# Binder variants against a bacterial exonuclease domain-containing protein

Target sequence: MIKIGGQASVAIPTIIDVEASGFGSLSYPIEVGVINRSGNRFCSLIKPQSDWTHWDAQAESLHGISRQLLAEKGLSAQLVCQQLNQFLMGQVVYSDGWVVDDTWLIRLFDAAKVTKQFHVSSLEMILNETQMSLWHLTKDRLFQQMKEPRHRASSDAALIQNTFVTTQKICIENAKQSKVT

Starting binder: MTKREAGDAIVKEIIAEFESIDVPRTPENYDRLIRLARERLPDRLEALREAGLTEEEIAEYMKVAFNYVKMQSRR

This is the structural model for those sequences.
Amino acid sequence: MIKIGGQASVAIPTIIDVEASGFGSLSYPIEVGVINRSGNRFCSLIKPQSDWTHWDAQAESLHGISRQLLAEKGLSAQLVCQQLNQFLMGQVVYSDGWVVDDTWLIRLFDAAKVTKQFHVSSLEMILNETQMSLWHLTKDRLFQQMKEPRHRASSDAALIQNTFVTTQKICIENAKQSKVT
Amino acid sequence: MTKREAGDAIVKEIIAEFESIDVPRTPENYDRLIRLARERLPDRLEALREAGLTEEEIAEYMKVAFNYVKMQSRR
């Protein structure tokens, strides 16, 4: 078993999360959410391109975003990408579903014809082995404590960040307890 | 395409290939899954070298790829 990123100095990571029309090669991003190290958030629905027609009704039952809501409240891909660049300029941001999230972000920036000015990395790069083993139980517990009525990308990003901080605190506390013999 | 972008794209394909291996994601099967995943690597590792990644960078990407699949199987 190989651990990656367990010695990183980053205390509170910037987290990005993406909701999409579904999975697969035809899927596209519909909402992006970010929380930075200071707890500031950005979240936006994304108006689909005219040729973005994929739709998975099962995915809709999970994220709660209708196609009508996207048409009514979504910002253009160009405006979303410009605001993401402004919010994240020059940073490394982390995703817990990196393969799909980074791919959806590449598709978004390509469609907008905007150069992405931040780097998306896998959250697993900065988790140590203890954090990975505690991750799903901790995330589930913190999720049950959330009061938000809809599964929003920025709320998911905040949950992921809180799970990172909470599992990190547990690691520190366990290390202190193991030194008491 | 930058070296980082090329490396990221190749490693995403590696992760997708690992996820496609038809082996149940249980602790008992982890060593078997890793062995099967390694059999698919030689062309992918060469592609990473051709993209300009150092052996040290390749090793970091491989750690990420294996840990990513391990964590996804625990969901």

All structures here are computer models, and the binding outcomes drawn from them are predictions, not measurements.

## p.Lys63Met

Problem: The starting binder is the first parent sequence. Its Lys63, in helix 4, makes no steady target contact. Should we worry that methionine here might wreck binding?

Solution: Yes, predicted binding is far worse, and no reliable complex emerges. The contacts do not explain why.

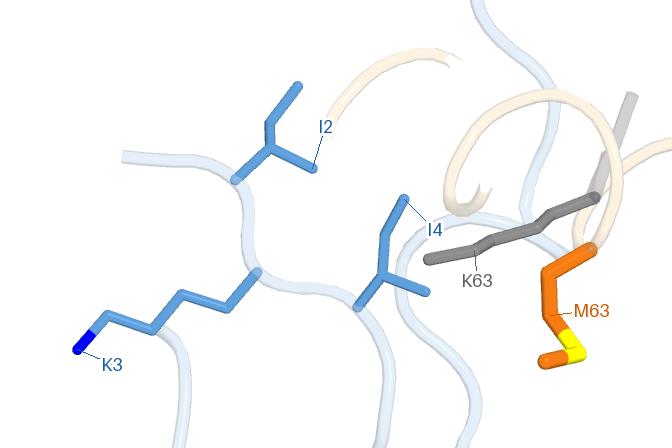
p.Lys63Met, with the old side chain gray, the new one orange, and target Ile2, Lys3 and Ile4 blue. Throughout, dashed lines are the polar contacts of just the one model drawn; the text counts only contacts that most of the models share.

## p.Ile15Phe

Problem: Binder Ile15, in helix 1, rests against target Trp98 and Val99. Is phenylalanine a neutral change?

Solution: No, it is predicted to be very detrimental, leaving no convincing bound arrangement. The ring may be too bulky for this hydrophobic patch.

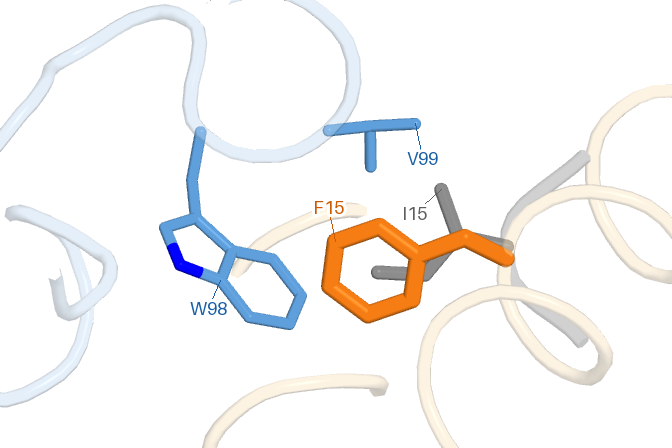
p.Ile15Phe beside target Trp98 and Val99.

## p.Asp8Glu

Problem: Binder Asp8, in helix 1, touches target Trp98 and lies near the similarly charged target Asp102. Does binding go down with glutamate?

Solution: No, predicted binding goes up, and this variant becomes the parent sequence. Glu8 still touches target Trp98, meets His119, and hydrogen-bonds to His119 and Ser121. Its extra length probably reaches these partners while easing repulsion. Other contacts shift too, with binder Arg74 now meeting target His136.

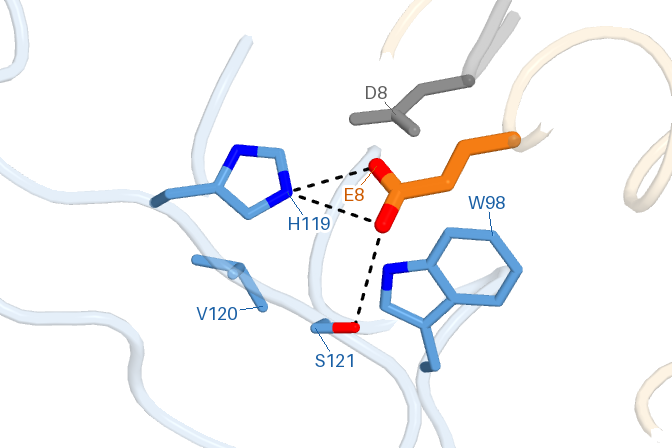
p.Asp8Glu with target Trp98, His119 and Ser121.

## p.Glu8Tyr and p.Tyr61Val

Problem: Binder Glu8 bonds to target His119 and Ser121, while binder Tyr61, in helix 4, touches target Met125. What is the net effect of tyrosine at 8 and valine at 61?

Solution: A large predicted loss, with no dependable complex. Lost hydrogen bonds, reduced packing or both could be responsible.

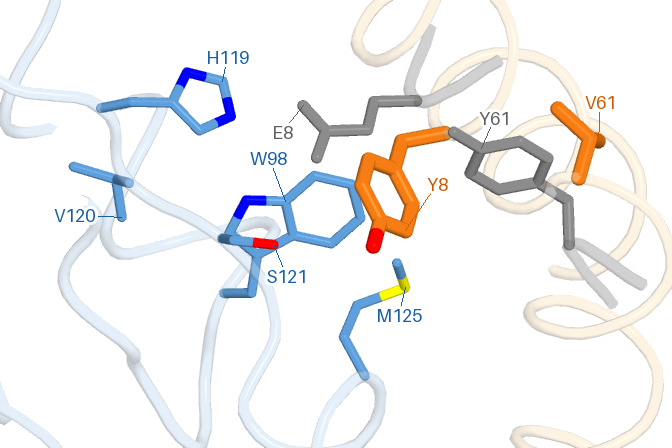
p.Glu8Tyr and p.Tyr61Val overlaid on the parent's pose, with target Trp98, His119, Ser121 and Met125.

## p.Arg74Gly

Problem: Binder Arg74, late in helix 4, lies against target His136. Would a glycine variant bind any differently?

Solution: Yes, it is predicted to bind far more weakly, and its placement is uncertain. Glycine removes the contacting side chain and may fray the helix.

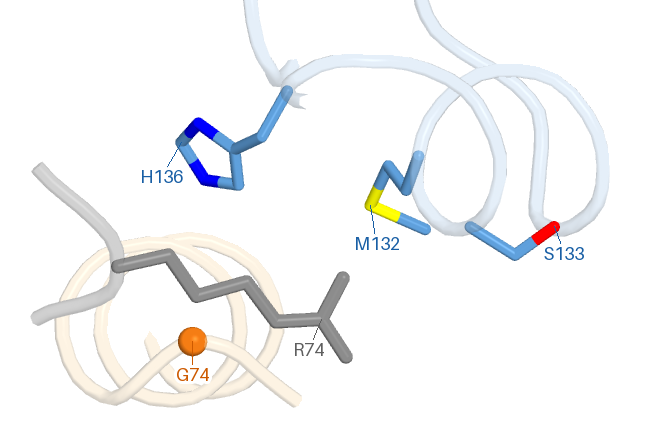
p.Arg74Gly near target Met132, Ser133 and His136.

## p.Met71Thr

Problem: Binder Met71, in helix 4, nestles among target Glu124, Met132 and Trp135, and its backbone hydrogen-bonds to target His136. Would threonine give a firmer hold?

Solution: No, the predicted hold is far looser, without a credible docking position. Short, branched threonine probably cannot fill methionine's space.

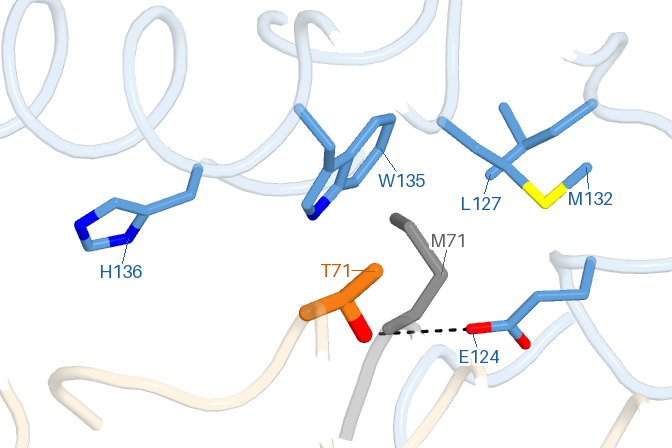
p.Met71Thr among target Glu124, Met132, Trp135 and His136.

## p.Lys63Val

Problem: In the current parent sequence, binder Lys63 forms a salt bridge with target Glu129. Is valine here cause for concern?

Solution: Yes, binding is predicted to worsen. Val63 has no lasting target contact. Losing the charge pair may contribute, although methionine also hurt in a parent lacking that bridge.

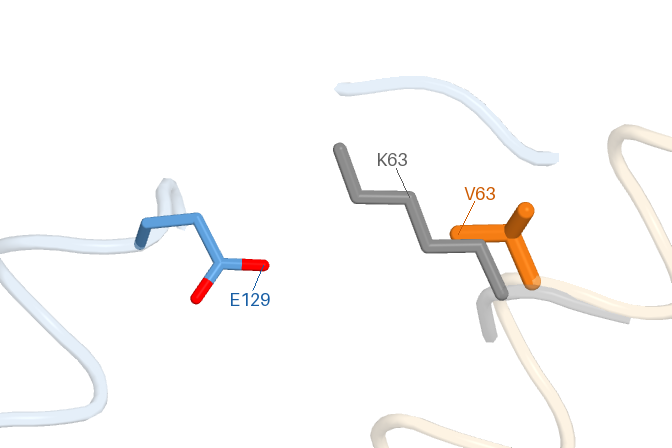
p.Lys63Val opposite target Glu129.

## p.Glu8Ile

Problem: Binder Glu8 touches target Trp98 and bonds to target His119 and Ser121. Is isoleucine neutral for binding?

Solution: No, it is predicted to be highly detrimental, and the complex cannot be modelled with confidence. A likely reason is that its nonpolar side chain cannot form those hydrogen bonds.

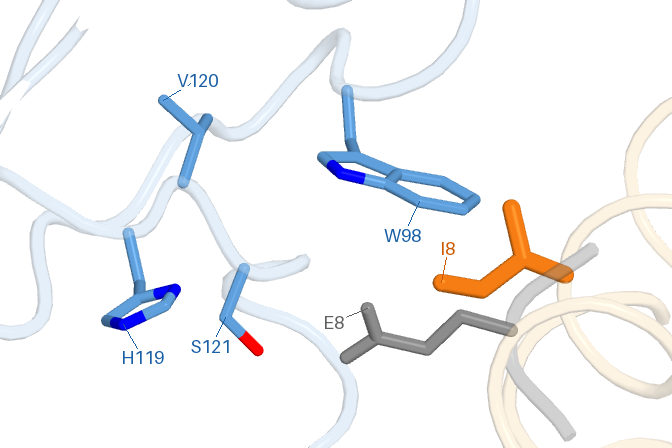
p.Glu8Ile with target Trp98, His119 and Ser121.

## p.Glu60Phe

Problem: Binder Glu60, in helix 4, has no consistent partner on the target. If phenylalanine replaces it, does binding drop?

Solution: No, predicted binding rises, and the change joins Glu8 in the parent sequence. Phe60 settles against target Met125, plausibly extending the hydrophobic interface, since aromatic rings pair well with methionine.

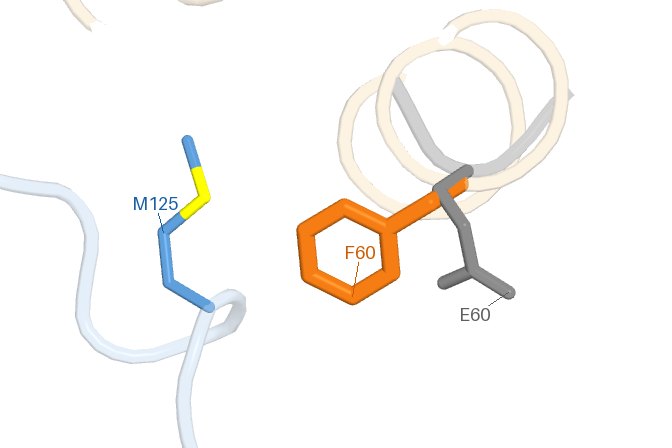
p.Glu60Phe beside target Met125.

## p.Arg74Gln

Problem: Binder Arg74 still leans on target His136. What is the net effect of glutamine here?

Solution: A large net loss in predicted binding. Gln74 makes no steady target contact in this variant, suggesting that the shorter side chain holds the histidine less readily.

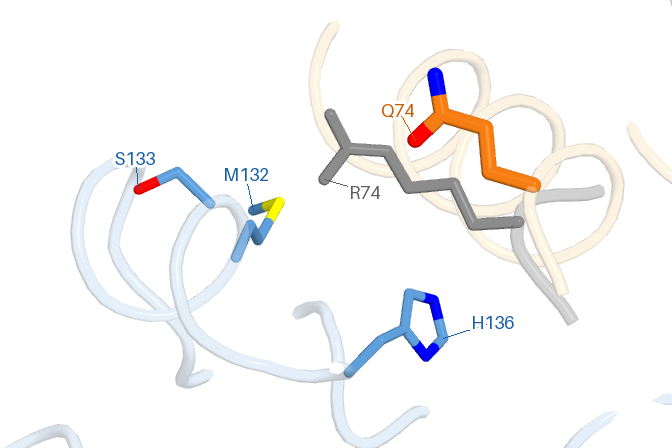
p.Arg74Gln near target Met132, Ser133 and His136.

## p.Asn67Lys and p.Met71Leu

Problem: In binder helix 4, Asn67 and Met71 both touch target Glu124 and Met132, and Met71 also reaches target Trp135. Would lysine at 67 with leucine at 71 alter binding?

Solution: Yes, predicted binding is much weaker. Yet both residues keep those contacts, and Lys67 adds a hydrogen bond to the backbone of target Leu127. Binder Glu8 loses its packing against target His119, but the contacts neither clearly explain the drop nor single out either change.

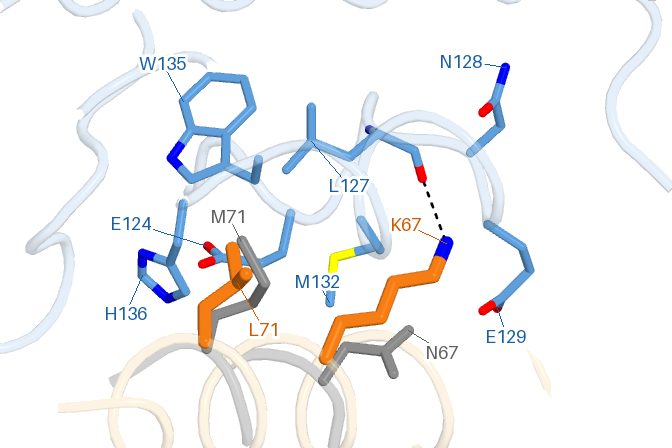
p.Asn67Lys and p.Met71Leu with target Glu124, Leu127, Met132 and Trp135.

## p.Asn67Arg and p.Arg74Gln

Problem: Binder Asn67 meets target Glu124 and Met132, and binder Arg74 meets target His136. With arginine at 67 and glutamine at 74, would the binder hold on more firmly?

Solution: No, far less firmly in the prediction. Arg67 bonds to the backbone of target Leu127 and pairs with target Glu129, which loses its bridge to binder Lys63. Gln74 hydrogen-bonds to target His136. Since p.Arg74Gln alone is very harmful, Arg67 need not be the cause.

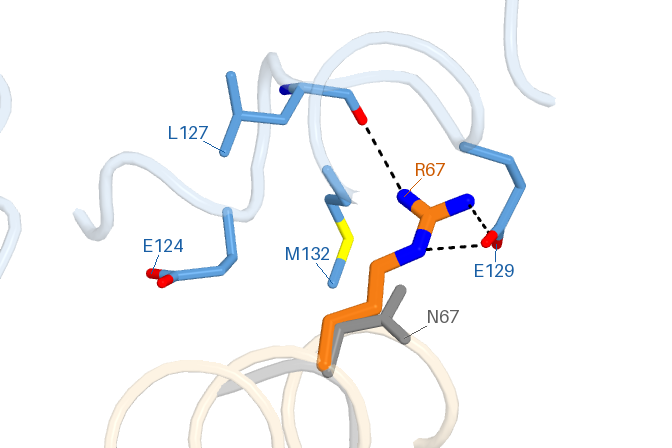
p.Asn67Arg with target Glu124, Leu127, Glu129 and Met132.

## p.Glu8Gly

Problem: Binder Glu8 now touches target Met125 as well as Trp98, His119 and Ser121. Should a change to glycine worry us?

Solution: Yes, binding is predicted to worsen sharply, with no trustworthy complex. Glycine offers no side chain for these contacts and may also loosen helix 1.

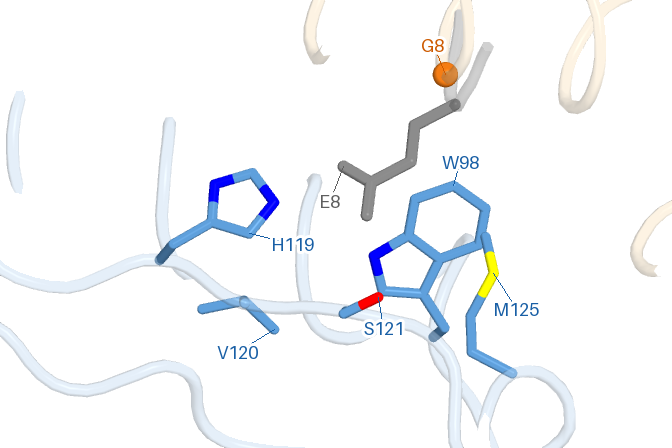
p.Glu8Gly overlaid on the parent's pose, with target Trp98, His119, Ser121 and Met125.

## p.Arg44Lys

Problem: Binder Arg44, in helix 3, has no stable target contact. Is lysine a neutral change?

Solution: Yes, predicted binding is about the same, and the parent sequence keeps arginine. Lys44 also lacks a target partner and preserves the charge, which probably explains the tolerance.

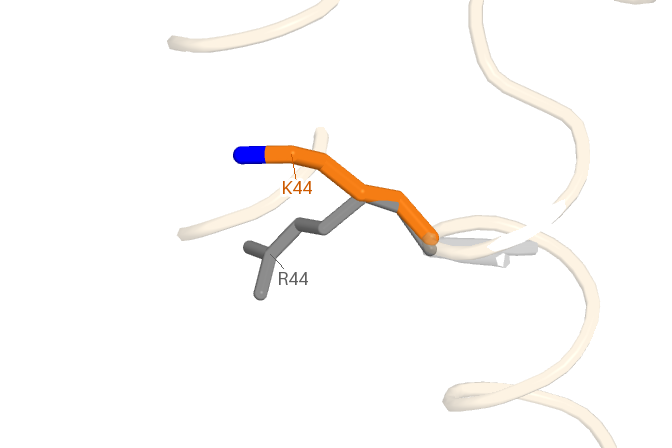
p.Arg44Lys, with no target residue close enough to draw.

## p.Arg25Pro and p.Arg74Gln

Problem: Binder Arg25 sits in a loop without steady target contact, while binder Arg74 touches target His136. Does binding fall with proline at 25 and glutamine at 74?

Solution: No, predicted binding improves, and both changes enter the parent sequence. Gln74 rests against target His136, while Pro25 gains no target partner. Because p.Arg74Gln alone harms the same parent, proline appears to make the difference in this pairing. It may stiffen the loop, but it is not tested alone.

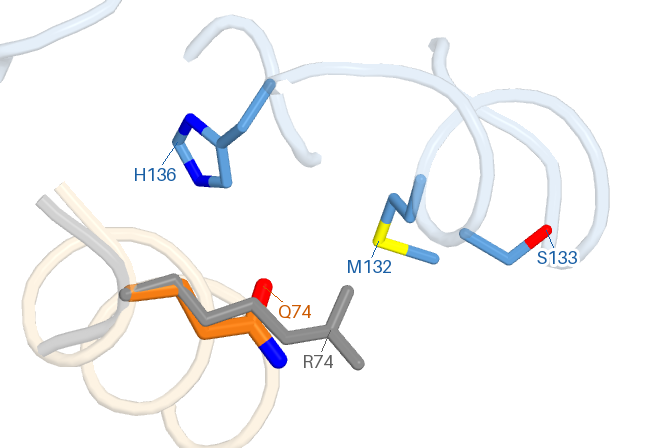
p.Arg74Gln beside target Met132, Ser133 and His136.

## p.Val64Ile and p.Met71Ile

Problem: Binder Val64, in helix 4, touches target Glu124 and Met125, and binder Met71 touches target Glu124, Met132 and Trp135. What is the net effect of isoleucine at both?

Solution: A large predicted loss. Ile64 keeps its partners, but Ile71 misses target Trp135, and binder Glu8 loses target Met125. Shorter reach at 71 may matter, as with threonine, though either change could contribute.

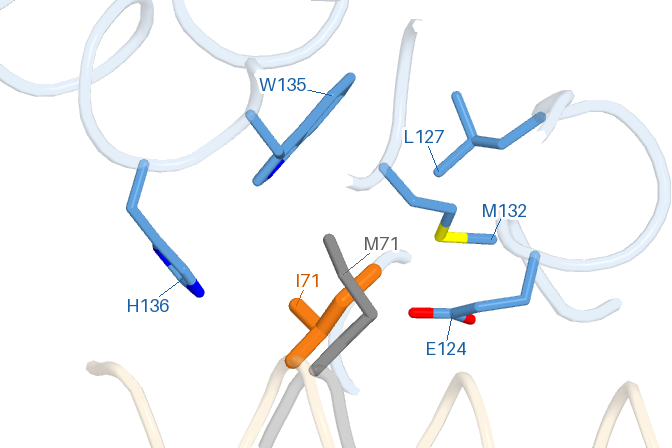
p.Met71Ile among target Glu124, Met132, Trp135 and His136.

## p.Gln72Tyr

Problem: Binder Gln72, in helix 4, hydrogen-bonds to the backbone of target Asp96. Would a tyrosine variant bind any differently?

Solution: Yes, it is expected to bind more weakly. Tyr72 lies against target Gly97 but lacks the hydrogen bond, apparently a poor trade.

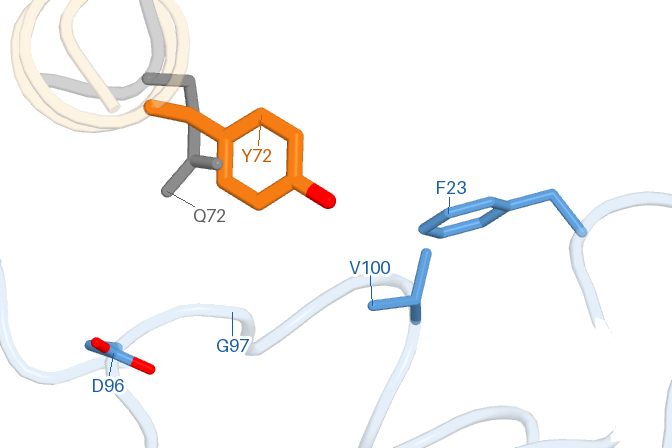
p.Gln72Tyr near target Phe23, Asp96, Gly97 and Val100.

## What the predictions favor

The best design carries p.Asp8Glu, p.Arg25Pro, p.Glu60Phe and p.Arg74Gln, and its predicted binding is far better than the starting binder's.

Final sequence: MTKREAGEAIVKEIIAEFESIDVPPTPENYDRLIRLARERLPDRLEALREAGLTEEEIAFYMKVAFNYVKMQSQR

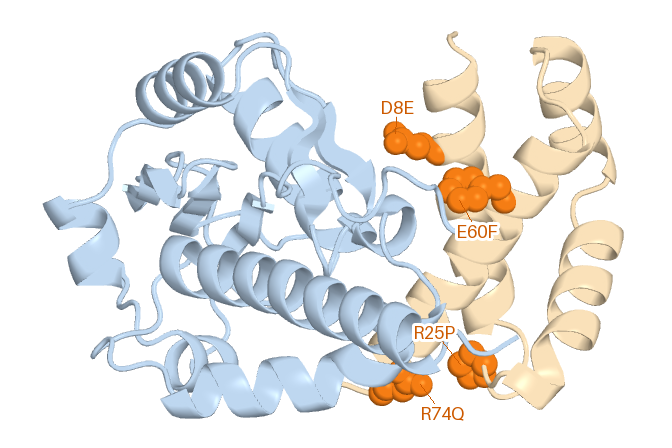
The final complex, with the target pale blue, the binder pale orange and the changed side chains as orange spheres.

Binder helices 1 and 4 carry the interface. In helix 1, the predictions favor glutamate at 8, long and polar enough to bond with target His119 and Ser121. Nearby, the binder's aliphatic Val11 and Ile15 join its Tyr68 in covering target Trp98 and Val99, while binder Lys12 pairs with target Asp102.

In helix 4, they favor phenylalanine at 60 against target Met125, lysine at 63 near target Glu129, flexible methionine at 71 reaching target Trp135, and glutamine at 72 bonding to the target backbone. Position 74 suits a long polar side chain against target His136, with glutamine favored only alongside binder Pro25.

The predictions argue against glycine at binder positions 8 or 74, nonpolar replacements at 8 or 63, bulky rings at 15 or 72, and branched side chains at 71, although only threonine is tested alone there. Extra contacts do not by themselves ensure better predicted binding.